# Tuning a nanobody against a bacterial sorting domain protein

The target is the secretion system C-terminal sorting domain-containing protein from a candidate division Zixibacteria bacterium.

Target sequence: MDSFLNTLNAQTTISYSLPKASLVTIDIYDLLGRKLETLVESNQEAGCYSVVWDAKDRSSGIYLCRIKAGEMSISRKMVLLK

Starting nanobody, numbered sequentially along the chain: QVQLVESGGGLVQVGGSLRLSCVVSGSTFSNPEIGWYRQAPGKRREMVADIFKNNTLVYAGSVKGRFTISRDNAKKTSYLQMNNVKPEDTGVYYCRLKQYGDYWGQGTQVTVSS

A model of the two together, with the target as the first chain:
């Protein structure tokens, strides 16, 4: 059984929780490790958030999303289907 | 001078819908970064939704799937579409422009009645 964190159509949602106020950076990479764009670079209070990525100008395929909050970093694979 | 004016607030029944507008004047930004915040009685002002220069949308988890932020750059207006409203959505809603001196509107009241 395969599970993906997000399913892409032309927009996708990236959800995360912050336990404390942090500078949040969200970057999108391709499979070659190239940074394609920065979605968010902003200080955010503690709480739960959802970020919508408008990927309409991107090809179908696999992308990596990196979320940095202070010293913590999480990467997630995302699949764009068109 | 930069000014932000909210409108569209009012009384709405639980489960109903309401659309708020925020008109930005006095700014030359083509893609203004607009945030919507709310403050319920006795609570701190909290972020509801942001739209960034690059069109990235960010939502508080409490409104995900129910609220939609958008922006019409030609009209320098941001919209907050509130669907399936709940009693906890009651409060004064403010729009904010961070790109140019961190400006706020005066707020528009939204009251959700059961």

All structures and effects on binding described here are computed, not measured.

## The CDR2 loop and strand

The first step combines E33Q in the binder's CDR1 with T56A in CDR2, and is predicted to stabilize the complex. Position 33 has no steady contact with the target in either form. Ala56 still rests against target Leu39 but loses threonine's hydrogen bond to that residue's backbone, while binder Asn54 gains one there. Either change could be responsible, and both are kept.

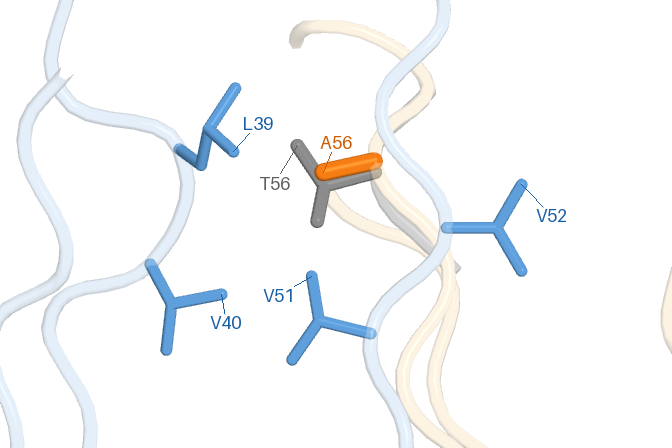
T56A beside target Leu39, Val40, Val51 and Val52, with the old side chain in gray, the new one in orange and target residues in blue. Each close-up shows one of several predicted models, with close polar atoms joined by dashes; the text follows the consensus of the predictions, so the two can differ.

Next come N54D and L57I, and predicted binding is much weaker. Binder Asn54 hydrogen-bonds to the backbone of target Thr38 and Leu39. Aspartate loses those bonds and brings a negative charge near target Glu37, a likely source of repulsion. Binder Ile57 keeps leucine's backbone bond with target Val52, though not its packing. The pair is dropped.

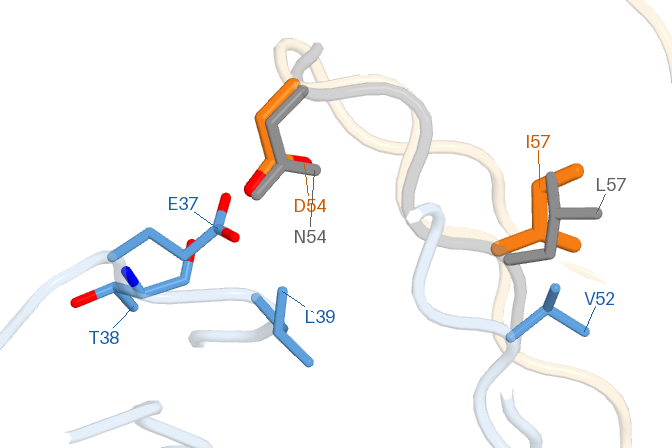
N54D and L57I with target Glu37, Thr38, Leu39 and Val52.

Pairing N55S with Y59V is predicted to diminish binding sharply. Binder Asn55 lies against target Asp54, which serine only grazes, while Val59 retains the backbone bond with target Ser50. Nearby, the binder loses Asn54's bond to target Leu39 and Leu57's packing against target Val52. The segment may sit less snugly, and neither change stays.

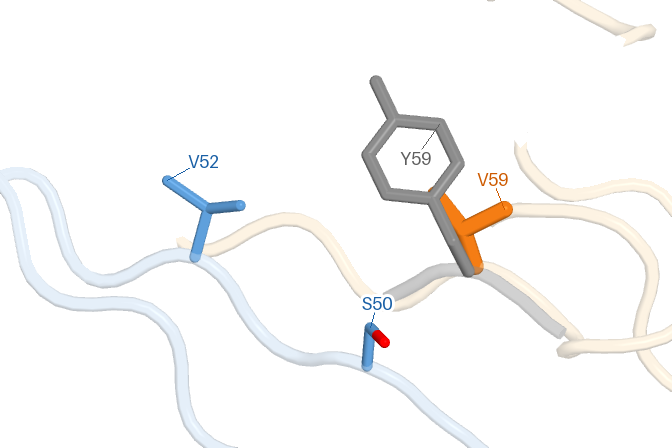
Y59V next to target Ser50 and Val52.

The combination of N54D and V58I is predicted to destabilize the complex severely, and is discarded. Beforehand, binder Asn54 bonds to the target backbone and Val58 touches target Val51. Afterward, the nanobody cannot be placed reliably. Aspartate is a suspect, having appeared in an earlier setback, but the larger isoleucine may contribute.

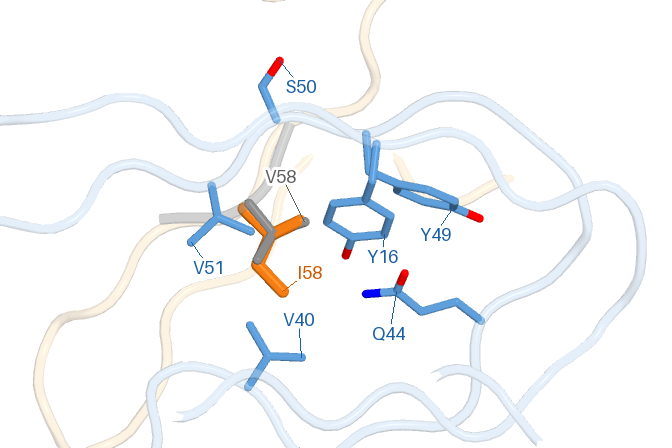
V58I among target residues including Val40, Tyr49 and Val51.

With L57I alone, predicted binding is stronger. The backbone bond with target Val52 persists as the packing against it disappears, and neighboring binder Val58 gains contact with target Val40. Isoleucine branches close to the backbone and favors extended strands, so it may steady the pairing with the target's strand. The change joins the best design so far, and points to N54D as the liability when the two were combined.

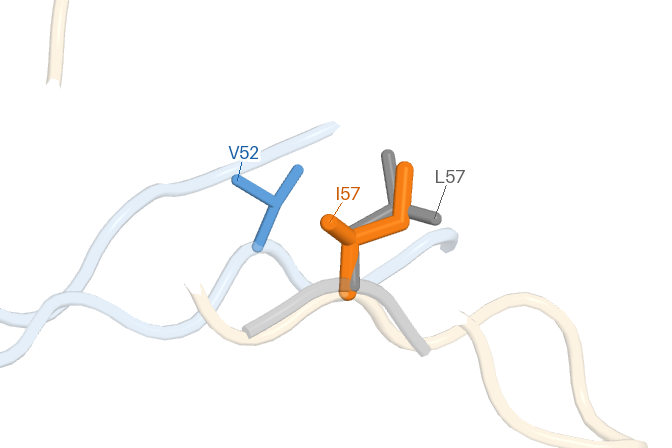
L57I beside target Val52.

## Around Phe52 and the CDR2 turn

K53R exchanges one positive side chain for another and is predicted to diminish binding. Neither residue touches the target consistently, so the contacts do not explain the result. The binder keeps Lys53.

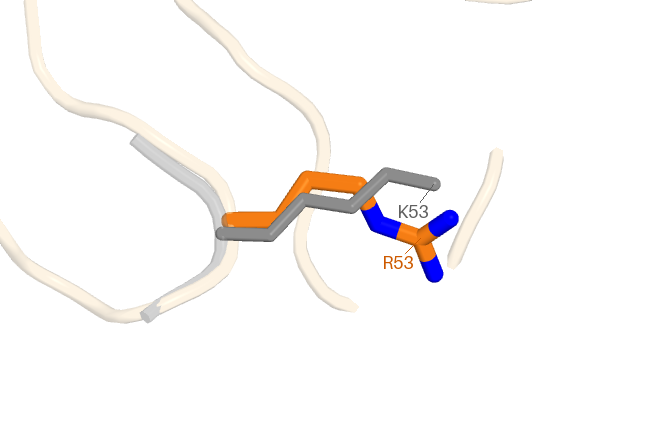
K53R, with no target residue close enough to be drawn.

One position earlier, F52L makes predicted binding far weaker. Binder Phe52 lays its ring against target Val40 and Ser42, whereas the leucine variant has no dependable bound arrangement. Leucine is also hydrophobic, which suggests that the ring's size and flat shape matter. Phenylalanine stays.

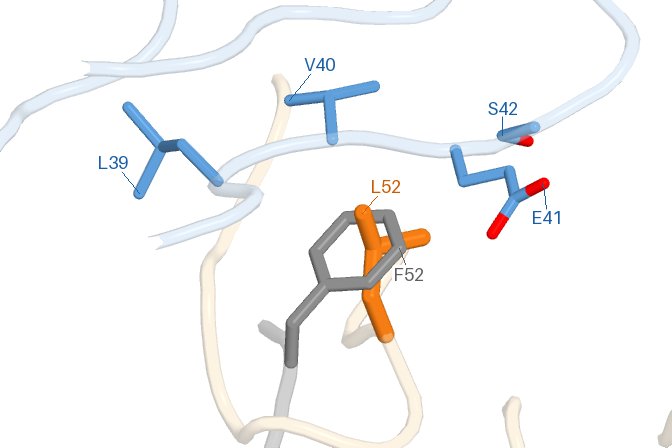
F52L facing target Leu39, Val40, Glu41 and Ser42.

Together, F52M and Y59I are predicted to destabilize the complex substantially. Binder Met52 reaches target Val40 but misses Ser42. Ile59 holds the backbone bond with target Ser50 but lacks tyrosine's packing against target Val52. A new hydrogen bond from binder Lys64 to Ser50 apparently cannot compensate for removing both rings, and the pair is set aside.

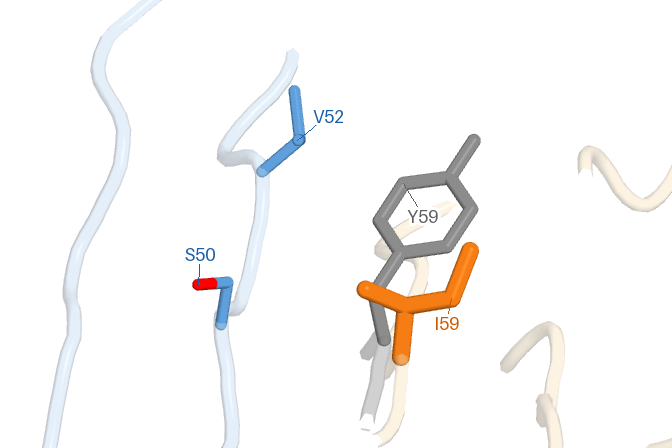
Y59I alongside target Ser50 and Val52.

The next step, N54G with N55G, is predicted to boost binding. The binder gives up Asn54's hydrogen bonds to target Thr38 and Leu39, along with Asn55's bond and packing with target Asp54. The glycines only brush the target, while binder Met47 gains contact with target Gln44.

Glycine can adopt backbone angles that other residues find costly, so a more relaxed turn may let the surrounding interface settle. That is an inference, and neither glycine is tested alone. Both enter the best design so far.

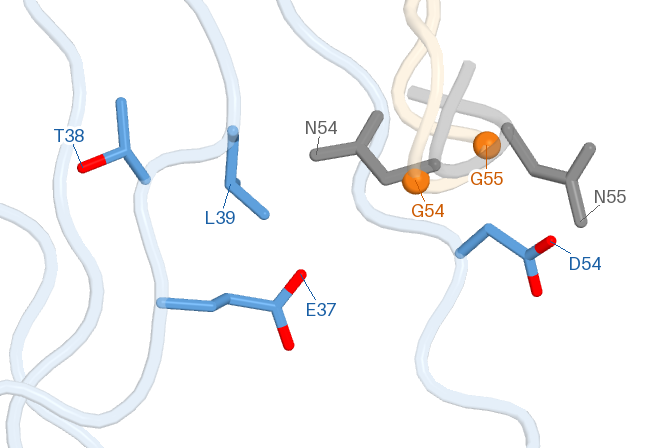
N54G and N55G near target Glu37, Thr38, Leu39 and Asp54.

## The paired strands

Putting leucine back with I57L is predicted to diminish binding greatly. Binder Leu57 keeps the backbone bond and again packs against target Val52. However, binder Val58 loses target Val40 and Tyr49, and binder Met47 loses target Gln44. Isoleucine is retained, and its value seems to lie in how it positions other residues.

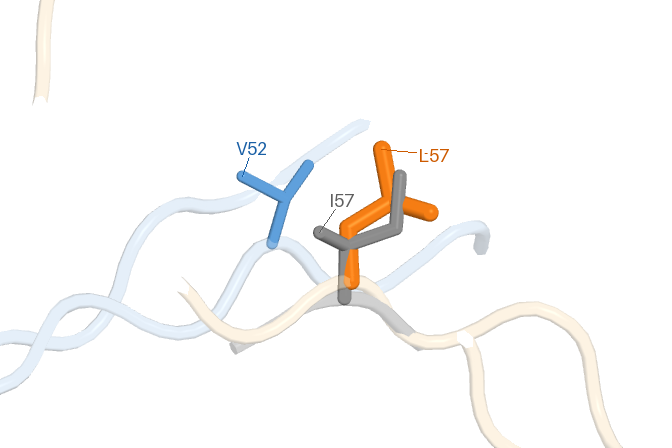
I57L next to target Val52.

When Y59G removes a side chain from the same strand, predicted binding is weaker. The backbone bond with target Ser50 survives, but the packing against target Val52 goes, as does binder Lys64's contact with Ser50. The flexibility that may help in the turn is probably a cost in a strand, and Tyr59 remains.

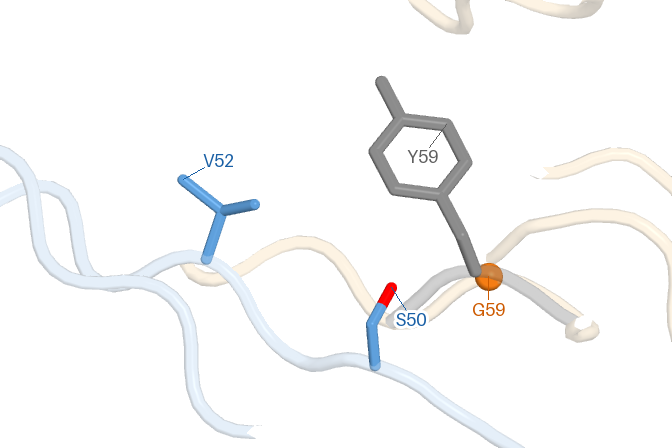
Y59G with target Ser50 and Val52.

F52M and Y59I are tried again, now alongside the glycine turn, and are predicted to destabilize the complex. As before, binder position 52 loses target Ser42 and position 59 loses target Val52. This time Ile59 also packs against target Ser50, which may help explain the smaller penalty. Neither change is adopted.

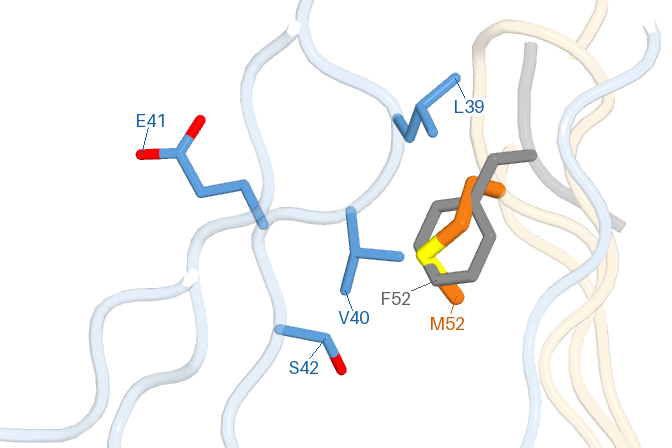
F52M opposite target Leu39, Val40, Glu41 and Ser42.

## The target's Val40 patch and nearby acidic residues

F52Y adds a hydroxyl to the binder's ring, and predicted binding is much weaker. Tyrosine still touches target Val40 and Ser42, but binder Met47 parts from target Gln44 and binder Val58 from Val40. Making room for the polar group may shift the nanobody enough to loosen this packing. The change is rejected.

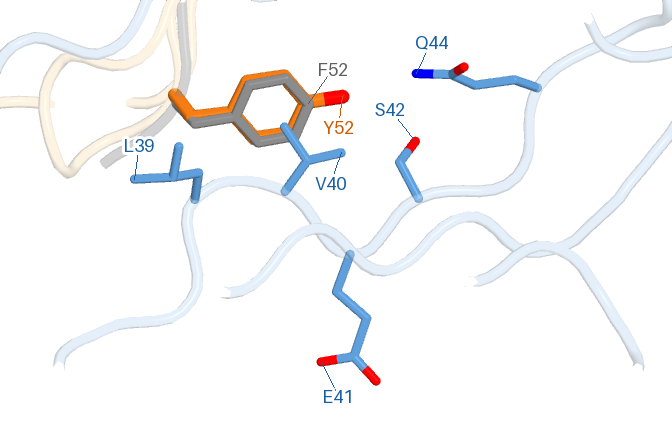
F52Y near target Val40, Ser42 and Gln44.

Combining F52Y with G55S is predicted to diminish binding steeply. Binder Tyr52 now hydrogen-bonds to target Ser42, and Ser55 bonds to target Glu37 and the backbone of target Asp54, where glycine made little contact. Yet the same Met47 and Val58 contacts vanish. The added bonds do not appear to rescue tyrosine, so the pair is dropped.

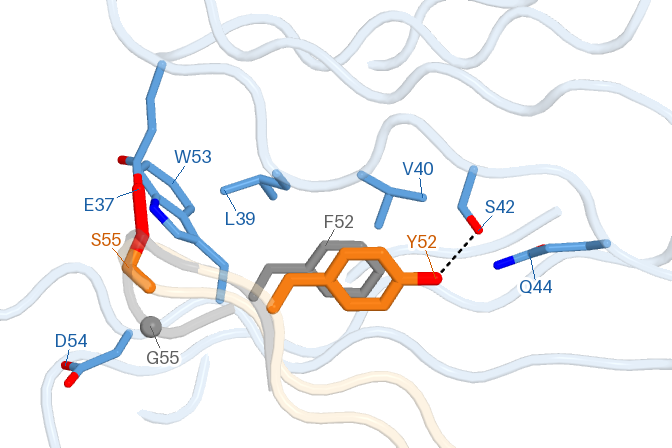
F52Y and G55S among target Glu37, Val40, Ser42 and Asp54.

With F52H and G55K, predicted binding is far weaker. Binder Lys55 forms a salt bridge with target Asp57, but the smaller, more polar His52 keeps only target Val40 of phenylalanine's partners. Again binder Met47 loses target Gln44 and binder Val58 loses Val40. Packing seems to outweigh the charge pair, though the two changes cannot be separated, and neither is kept.

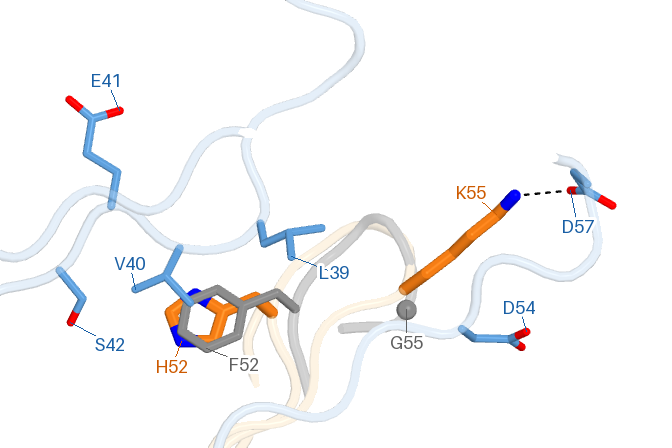
F52H and G55K with target Val40, Ser42, Asp54 and Asp57.

F52V with G55S is predicted to destabilize the complex severely. No reliable bound structure emerges, leaving no new contacts to inspect. Valine is probably too short to cover target Val40 and Ser42 as phenylalanine does, and serine may also constrain the turn. The best design so far is unchanged.

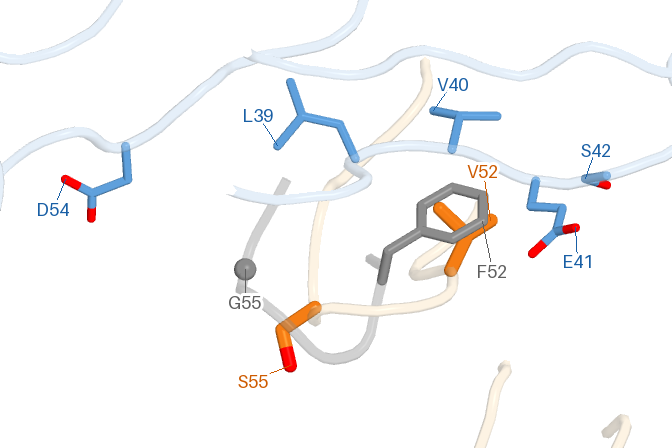
F52V and G55S near target Val40, Ser42 and Asp54.

## The whole interface

The best design overall carries E33Q, N54G, N55G, T56A and L57I. Its predicted binding is much stronger than the starting nanobody's, and its interface is modelled with confidence.

Final sequence: QVQLVESGGGLVQVGGSLRLSCVVSGSTFSNPQIGWYRQAPGKRREMVADIFKGGAIVYAGSVKGRFTISRDNAKKTSYLQMNNVKPEDTGVYYCRLKQYGDYWGQGTQVTVSS

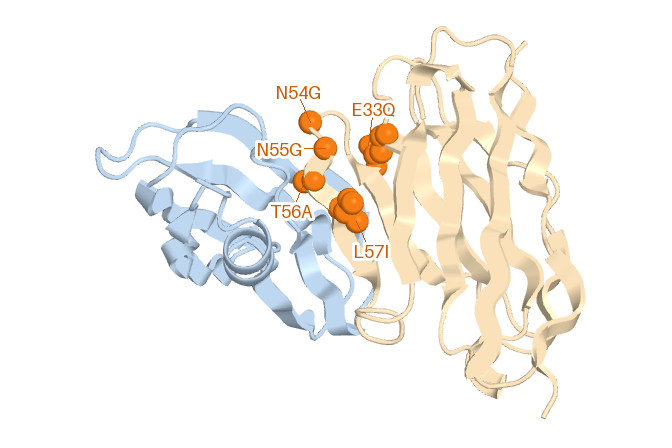
The final complex, with the target in pale blue, the binder in pale orange and side chains that differ from the start as orange spheres.

The predictions favor a binder that pairs with the target's strand, with backbone hydrogen bonds from Ile57, Tyr59 and Gly61 to target Val52, Ser50 and Cys48, respectively. Packing surrounds that pairing: binder Val58 meets target Val40, Tyr49 and Val51, and binder Ala56 meets target Leu39. The framework takes part too, with Met47 against target Gln44 and Tyr49, and Lys64 against target Ser50.

Among the binder side chains tried, the predictions prefer phenylalanine at 52 over target Val40 and Ser42, isoleucine rather than leucine at 57, tyrosine at 59, and a pair of glycines at 54 and 55. They argue against a smaller or more polar residue at 52, arginine at 53, a negative charge at 54 near target Glu37, and removing the ring at 59. Above all, they favor keeping the packing around the paired strands, even when giving it up would bring extra hydrogen bonds or a salt bridge.